A surface that mixes exposed hydrocarbon with bare backbone and charged side chains poses an awkward chemical problem: a binder has to cover the oily parts while leaving each polar group either a partner or access to water. The site considered here, on a YbhB/YbcL family Raf kinase inhibitor-like protein from the Bacteroidota/Chlorobiota group, is such a surface, assembled from a short helix, strands and loops.

The target sequence is: MTDAPFAPAASIPPAYTCDGADVSPPLAWTAPPDGTESVIVVVDDPDAPGAGSFTHWVVYNLPPVVTTLPRDYRPAASRLTNTPPAPRAAVNDFGDRGYGGPCPPAGMEHRYLFSVYALDATLNLPDEAGPAQVVAAMMGHVLDKGVRAGTYQRDENASAARGTRGAQATT

The starting design, a helical minibinder of 65 residues, is: LVGLARKGAEYLRENYPDFPEFKKAFEKMKKDFLKLAEDDEEKERLEKMFEEVLEKKKKEIEEQQ

Here is the predicted structure of the unmutated complex.
């Protein structure tokens, strides 16, 4: 990951978070090594509570010729190439397909890792595949990776209505 | 890297009830992630994480018997 709308370890603009439009940022990376058959983009929060990281976005089966993603990239709605298999988004750890932006607890700064992995194969996964299934399938195939870290911290007072702490009636 | 590796290792623990099959997949995943480590600190953190998951799996198998 060589380019994003934030400097390495810098604050992620609100447009790419739950406090803004909540869309994927434009991303770019260098050409992957020879033998690459597909690329995976992963966005995860290593600072989230629980076992392992919290995964915000996984896109798999990106063609190696594709070295950029536009703002608000949606594989089902946006075709970067006609090369089969088509790129796909996994179900993220919010339970939604595609990108869910940073939304840490109010007043707490989290890191968000924007990673790219070059694979020597394409992946064949069911429609409901989540991040763990993608990770398990990519093992043995990874040729290279790149990572860009960003940070995000919500105003302690700005987001009381956002439901990250609300007692919602159970239903 | 380490967070994503934990997610994969936990998936193996939860989805491979047979210990020999778990161990085979686990060792393969561990080897692959260690190759991706950028420095010795990250490699050490990966090794600790994988050991934690392995010990948890062993304990679960023992309690099922």
């Amino acid at each position: 990951m060589t380019d994003a709308p934030f400097a390495p370890a810098a604050s992620i603009p609100p447009a790419y978070t739950c406090d803004g439009a909540d869309v994927s940022p434009p991303l770019a990376w260098t050409a992957p090594p020879d033998g690459t058959e597909s690329v995976i983009v992963v966005v995860d929060d290593p600072d989230a509570p629980g076992a392992g990281s919290f995964t915000h976005w996984v896109v798999y089966n990106l063609p190696p010729v594709v070295t950029t993603l536009p703002r608000d990239y949606r594989p089902a709605a946006s075709r970067l190439t006609n090369t089969p298999p088509a790129p796909r988004a996994a179900v993220n750890d919010f339970g939604d397909r595609g990108y869910g932006g940073p939304c840490p607890p109010a007043g707490m700064e989290h890191r968000y890792l924007f990673s790219v992995y070059a694979l020597d194969a394409t992946l064949n996964l069911p429609d409901e595949a989540g991040p763990a299934q993608v990770v398990a399938a990519m093992m043995g195939h990874v040729l290279d990776k790149g990572v860009r870290a960003g940070t995000y911290q919500r105003d302690e007072n700005a987001s009381a209505a956002r439901g990250t702490r609300g007692a919602q009636a159970t239903t | 890297l380490v967070g994503l590796a934990r997610k994969g290792a936990e998936y193996l623990r939860e989805n491979y009830p047979d210990f020999p099959e778990f161990k085979k997949a686990f060792e393969k995943m561990k080897k692959d992630f260690l190759k991706l480590a950028e420095d010795d600190e990250e490699k050490e953190r990966l090794e600790k994480m994988f050991e934690e998951v392995l010990e948890k799996k062993k304990k679960e198998i023992e309690e099922q018997q």

All structures and effects on binding described here are inferred by computation, and none has been observed in an experiment. Each mutant is built on and compared with the baseline, meaning the best design up to that point.

What does E38A do to the starting design?

Predicted affinity is essentially unchanged, and the baseline stays. E38, in a binder loop, forms a salt bridge with the target's K145, whereas alanine makes no lasting contact. The ion pair may gain little over having both charges surrounded by water.

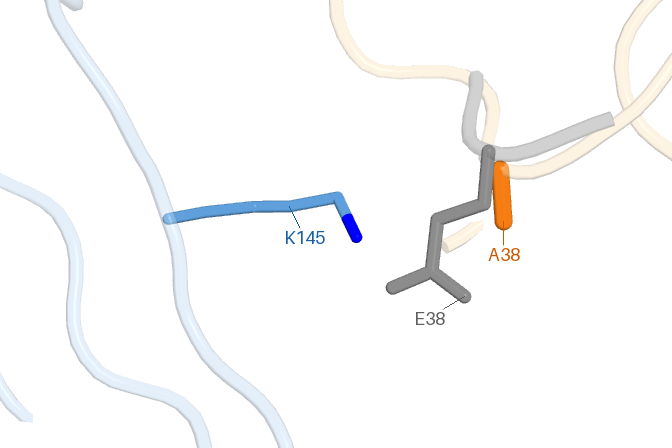
E38A beside target K145, with the old side chain in gray, the new one in orange and the target in blue. Each close-up shows one of several predicted models, with close polar atoms joined by dashes; the text goes by what most predictions agree on, which may be fewer bonds.

How does E10S, in the binder's first helix, fare?

It is predicted to be tolerated, with no gain, and is not kept. Neither glutamate nor serine holds a contact with the target, which probably explains why the charge can go without consequence.

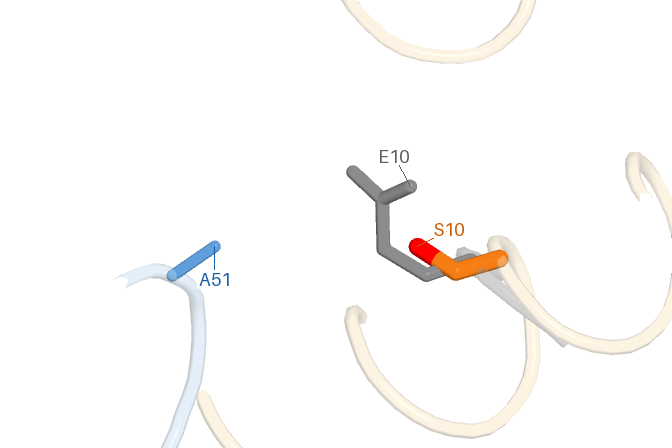
E10S, shown with target A51.

What happens with R6Y, in the same helix?

Predicted affinity increases, and this mutant becomes the baseline. Arginine lies against the target's A51 and G52, and tyrosine rests on the same spot. These small loop residues leave their backbone exposed, so a flat, neutral ring may cover them better than a flexible, charged chain does.

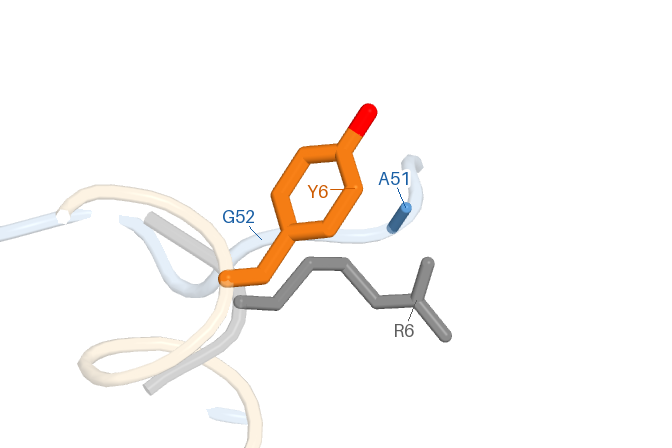
R6Y next to target A51 and G52.

What about M29W, in the second helix?

Predicted affinity is much lower, so methionine stays. M29 sits against the target's A136 and M139. Tryptophan touches both and reaches target V135 too, but elsewhere the binder's K7 loses its contact with target A132. A plausible reading is that the rigid indole disturbs the seating of the binder on the target's helix, where pliable methionine can adapt.

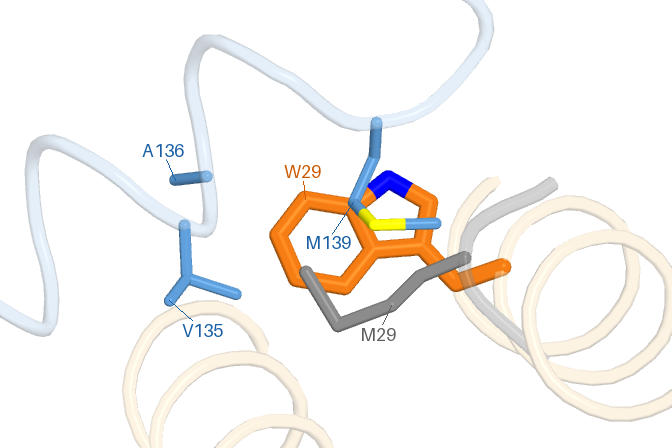
M29W with target V135, A136 and M139.

How does the design respond to L4D/L36K?

The pair is predicted to be severely damaging and is discarded. In the baseline, L4 of the first helix nestles against target V42, Y117 and V135. L36 of the second meets target Y117, V142 and K145, and its backbone hydrogen-bonds to K145. The mutant cannot be placed reliably on the target. Burying charges against largely nonpolar surfaces is probably costly, though the two mutations cannot be judged separately.

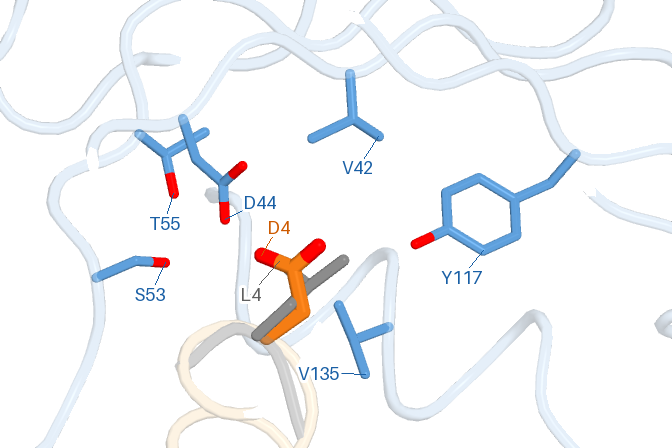
L4D laid onto the earlier design's pose, among target V42, D44, Y117 and V135.

What comes of L1W/L4Y/Y11W?

This mutant comes out far behind in the prediction and is dropped. The binder's L1 only grazes target L113, Y117 and K145, L4 occupies its hydrophobic patch, and Y11 in the first helix covers target A132, Q133 and A136. With larger aromatics at these positions, no trustworthy bound arrangement emerges. Crowding at position 4 is one possible cause, but either tryptophan could contribute.

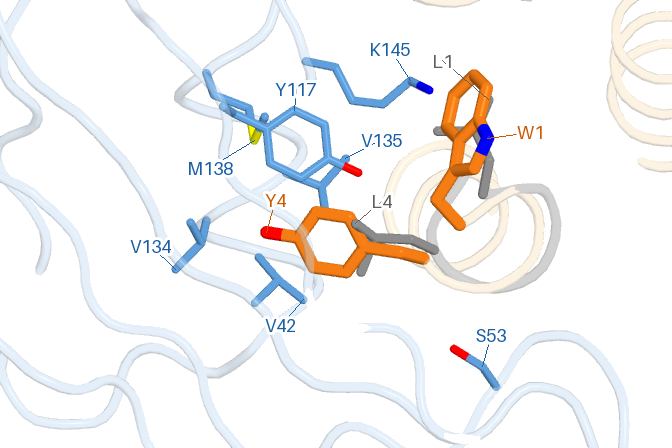
L4Y and L1W, with target residues including V42, Y117, V135 and K145.

Where does L1Q/Y16I/K35R leave the design?

Predicted affinity is higher, and all three mutations enter the baseline. At the binder's N terminus, glutamine replaces leucine's glancing contact with hydrogen bonds to target S115 and Y117. In the second helix, R35 hydrogen-bonds to the backbone of target V142, where lysine had no regular partner. Loop position 16 engages the target neither before nor after.

Other binder residues adjust: K7 gains a hydrogen bond to target T55, M29 reaches target V135 and L36 reaches target D144, while L4 leaves target Y117. The new hydrogen bonds are a reasonable explanation, although no single mutation can be credited.

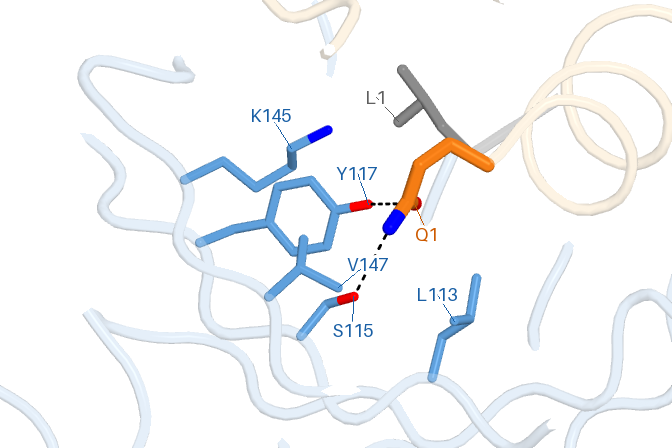
L1Q among target L113, S115, Y117, K145 and V147.

What is the effect of K28T/E38D?

The pair is predicted to be advantageous, and both mutations are carried forward. In the second helix, K28 leans on target G140, while threonine merely brushes M139 and G140. Aspartate at 38 preserves the salt bridge to target K145 with a shorter side chain. The binder's Q1 now lies against that lysine too, but gives up its hydrogen bond to target S115. These shifts do not clearly explain the gain or show which mutation supplies it.

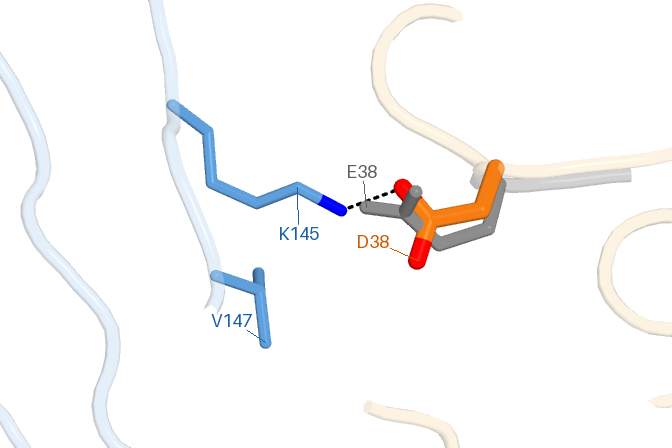
E38D with target K145 and V147.

How does I61V, in the third helix, compare?

Predicted affinity holds steady, and the baseline keeps isoleucine. Neither side chain engages the target, and trimming one carbon from a branched hydrophobic residue appears to matter little here.

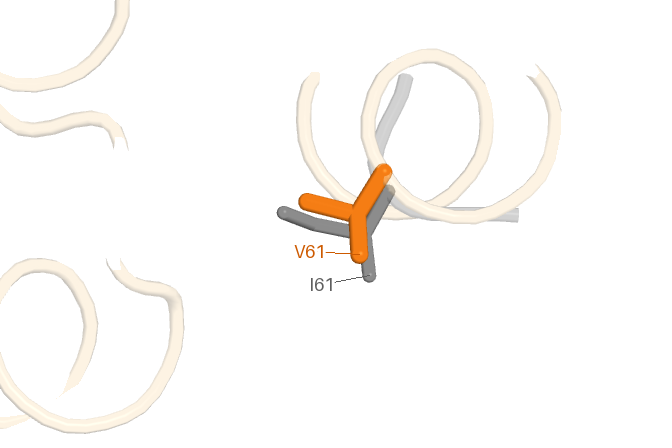
I61V, with no target residue near enough to draw.

What follows from D32N/F33Y/L36F, all in the second helix?

Predicted affinity decreases sharply, and none of these is kept. D32 rests on target M139 and hydrogen-bonds to the backbone of G140; asparagine loses both interactions and touches target V142 instead. Tyrosine at 33 retains phenylalanine's contacts with target V135 and M139, but brings a hydroxyl to a nonpolar patch. Phenylalanine at 36 adds target L143 to its neighbors, yet the backbone hydrogen bond to K145 disappears.

The binder's M29 also lets go of target V135, and R35 loses its bond to target V142. Together, the changes seem to pull this helix out of register with the target's backbone.

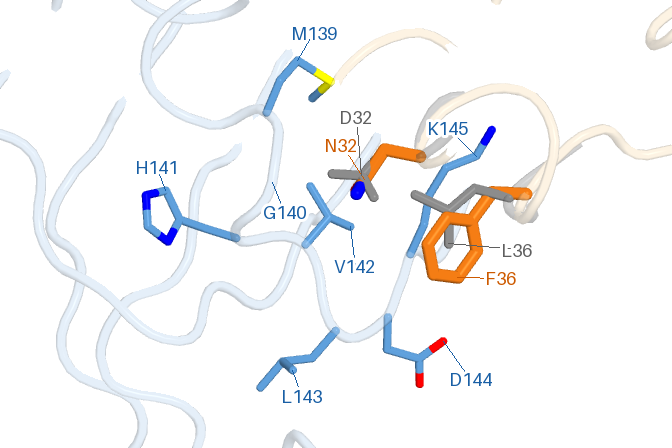
L36F and D32N along the target stretch from M139 to K145.

And the charge reversal E47K?

It comes out level in the prediction and is not adopted. This third-helix position has no persistent target contact with either side chain, so the interface seems indifferent to its charge.

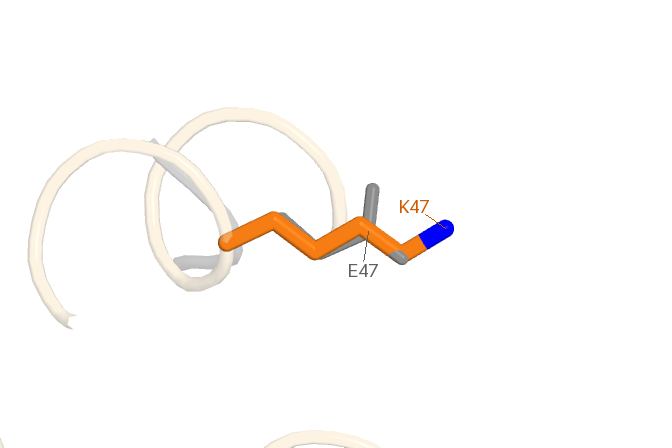
E47K, with no target residue within drawing range.

What does G3Q/Y6V/R35F bring?

Predicted affinity is lower, so the baseline stands. In the first helix, G3 only skims target G52 and S53, whereas glutamine lies against both and P46, with hydrogen bonds to the backbone of G52 and S53. Valine at 6 still touches target A51 and G52, though with a smaller side chain. Phenylalanine at 35 cannot donate arginine's hydrogen bond to target V142 and hardly reaches V142 and L143.

Elsewhere, the binder's T28 settles on target M139 and L36 on Y117, while M29 leaves target V135. Losing the ring at 6 or the donor at 35 may outweigh the new contacts, but glutamine's own effect is unknown.

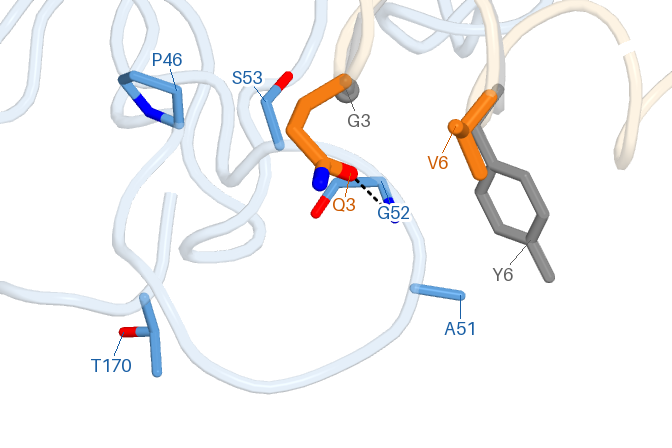
G3Q and Y6V near target P46, A51, G52 and S53.

What happens when L4T is made alone?

Predicted affinity decreases, and leucine is retained. L4 touches target V42 and V135. Threonine keeps V135 and hydrogen-bonds to target D44, but loses V42. The polar bond apparently fails to repay the lost hydrophobic contact, and threonine is also less suited to a helix. A preference for a medium-sized aliphatic residue here would fit the aspartate and tyrosine mutants as well.

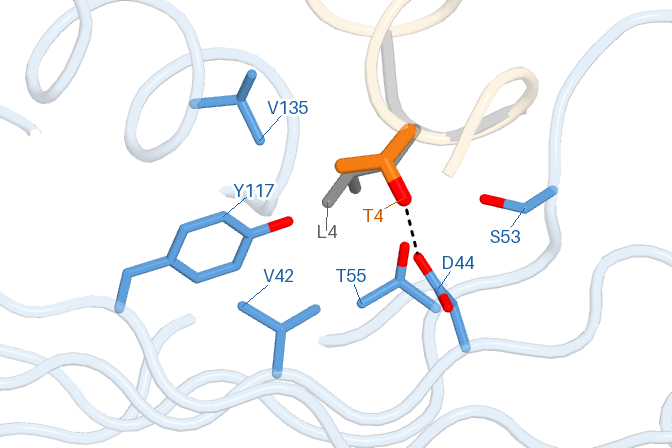
L4T surrounded by target V42, D44, S53, T55, Y117 and V135.

How does A25K/K31E turn out?

The pair is predicted to be tolerated without benefit, leaving the baseline as it is. Both positions belong to the second helix, but neither maintains a target contact before or after. The new charges presumably remain in water.

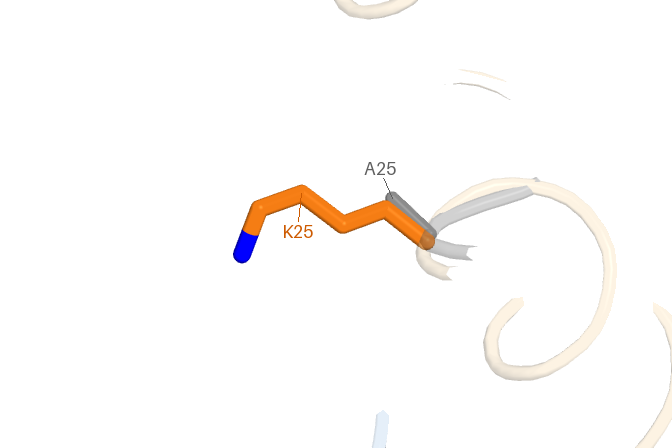
A25K, with no target residue close enough to appear.

What about E42R, in the third helix?

It comes out behind in the prediction and is set aside. Neither glutamate nor arginine makes a lasting target contact, but the binder's Q1 stops resting on target K145. Direct contacts at 42 do not explain the result. One possibility is a longer-range electrostatic penalty, since the target's positively charged R111 and K145 lie in the vicinity.

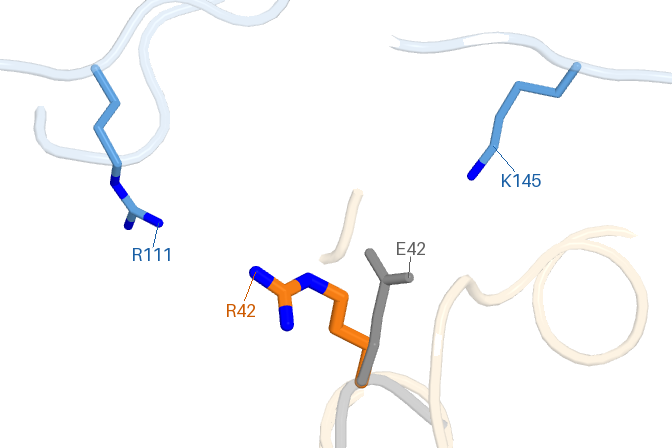
E42R with target R111 and K145.

How does L36I/D38E/E42K compare with the baseline?

Predicted affinity is far lower, and the mutant is not taken forward. Isoleucine at 36 keeps target V142 and K145 and trades D144 for Y117, but loses the backbone hydrogen bond to K145. Glutamate at 38 only grazes target K145 and V147, with no salt bridge, and K42 finds no stable partner. The binder's L4 regains target Y117.

A weakened hold around target K145 may be responsible. Glutamate does form the salt bridge in the starting design, where removing it costs little, so the branching of isoleucine and the positive charge at 42 are also suspects.

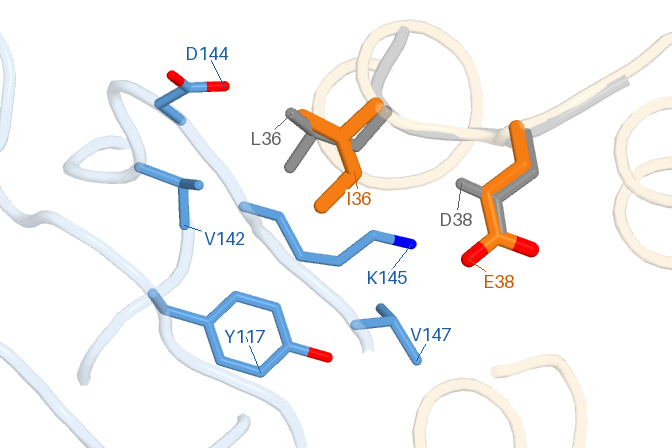
L36I and D38E beside target Y117, V142, D144, K145 and V147.

Which design is best overall?

It carries L1Q/R6Y/Y16I/K28T/K35R/E38D, comes out far ahead of the start in the prediction, and has a confidently modelled interface.

Its sequence is: QVGLAYKGAEYLRENIPDFPEFKKAFETMKKDFLRLADDDEEKERLEKMFEEVLEKKKKEIEEQQ

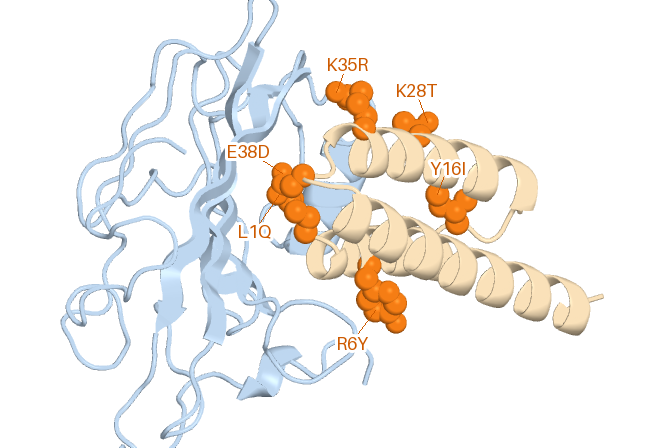
The final complex, with the target in pale blue, the binder in pale orange and side chains that differ from the start as orange spheres.

What does this target want from a binder?

The predictions favor a closely fitted hydrophobic center. The binder's L4 covers target V42 and V135, M29 and F33 share target V135 and M139, and L36 lies along target V142, D144 and K145. Single mutations support leucine over threonine at 4, methionine over tryptophan at 29, and tyrosine over arginine at 6, against target A51 and G52. The evidence for F33 and L36 comes only from combined mutations, as does that for Y11 on the target's helix.

Around this center, the favored design supplies polar partners: Q1 for target Y117, D32 and R35 for the backbone of target G140 and V142, and D38 for target K145. The binder's K7 engages target S53, T55 and D93, though it is never varied.

The predictions argue against polar or oversized residues in the center, combinations that break hydrogen bonds along the target's G140 to K145 stretch, and a positive charge at binder position 42. They tolerate the changes tried at binder positions 10, 25, 31, 47 and 61, all of which lack sustained contact with the target.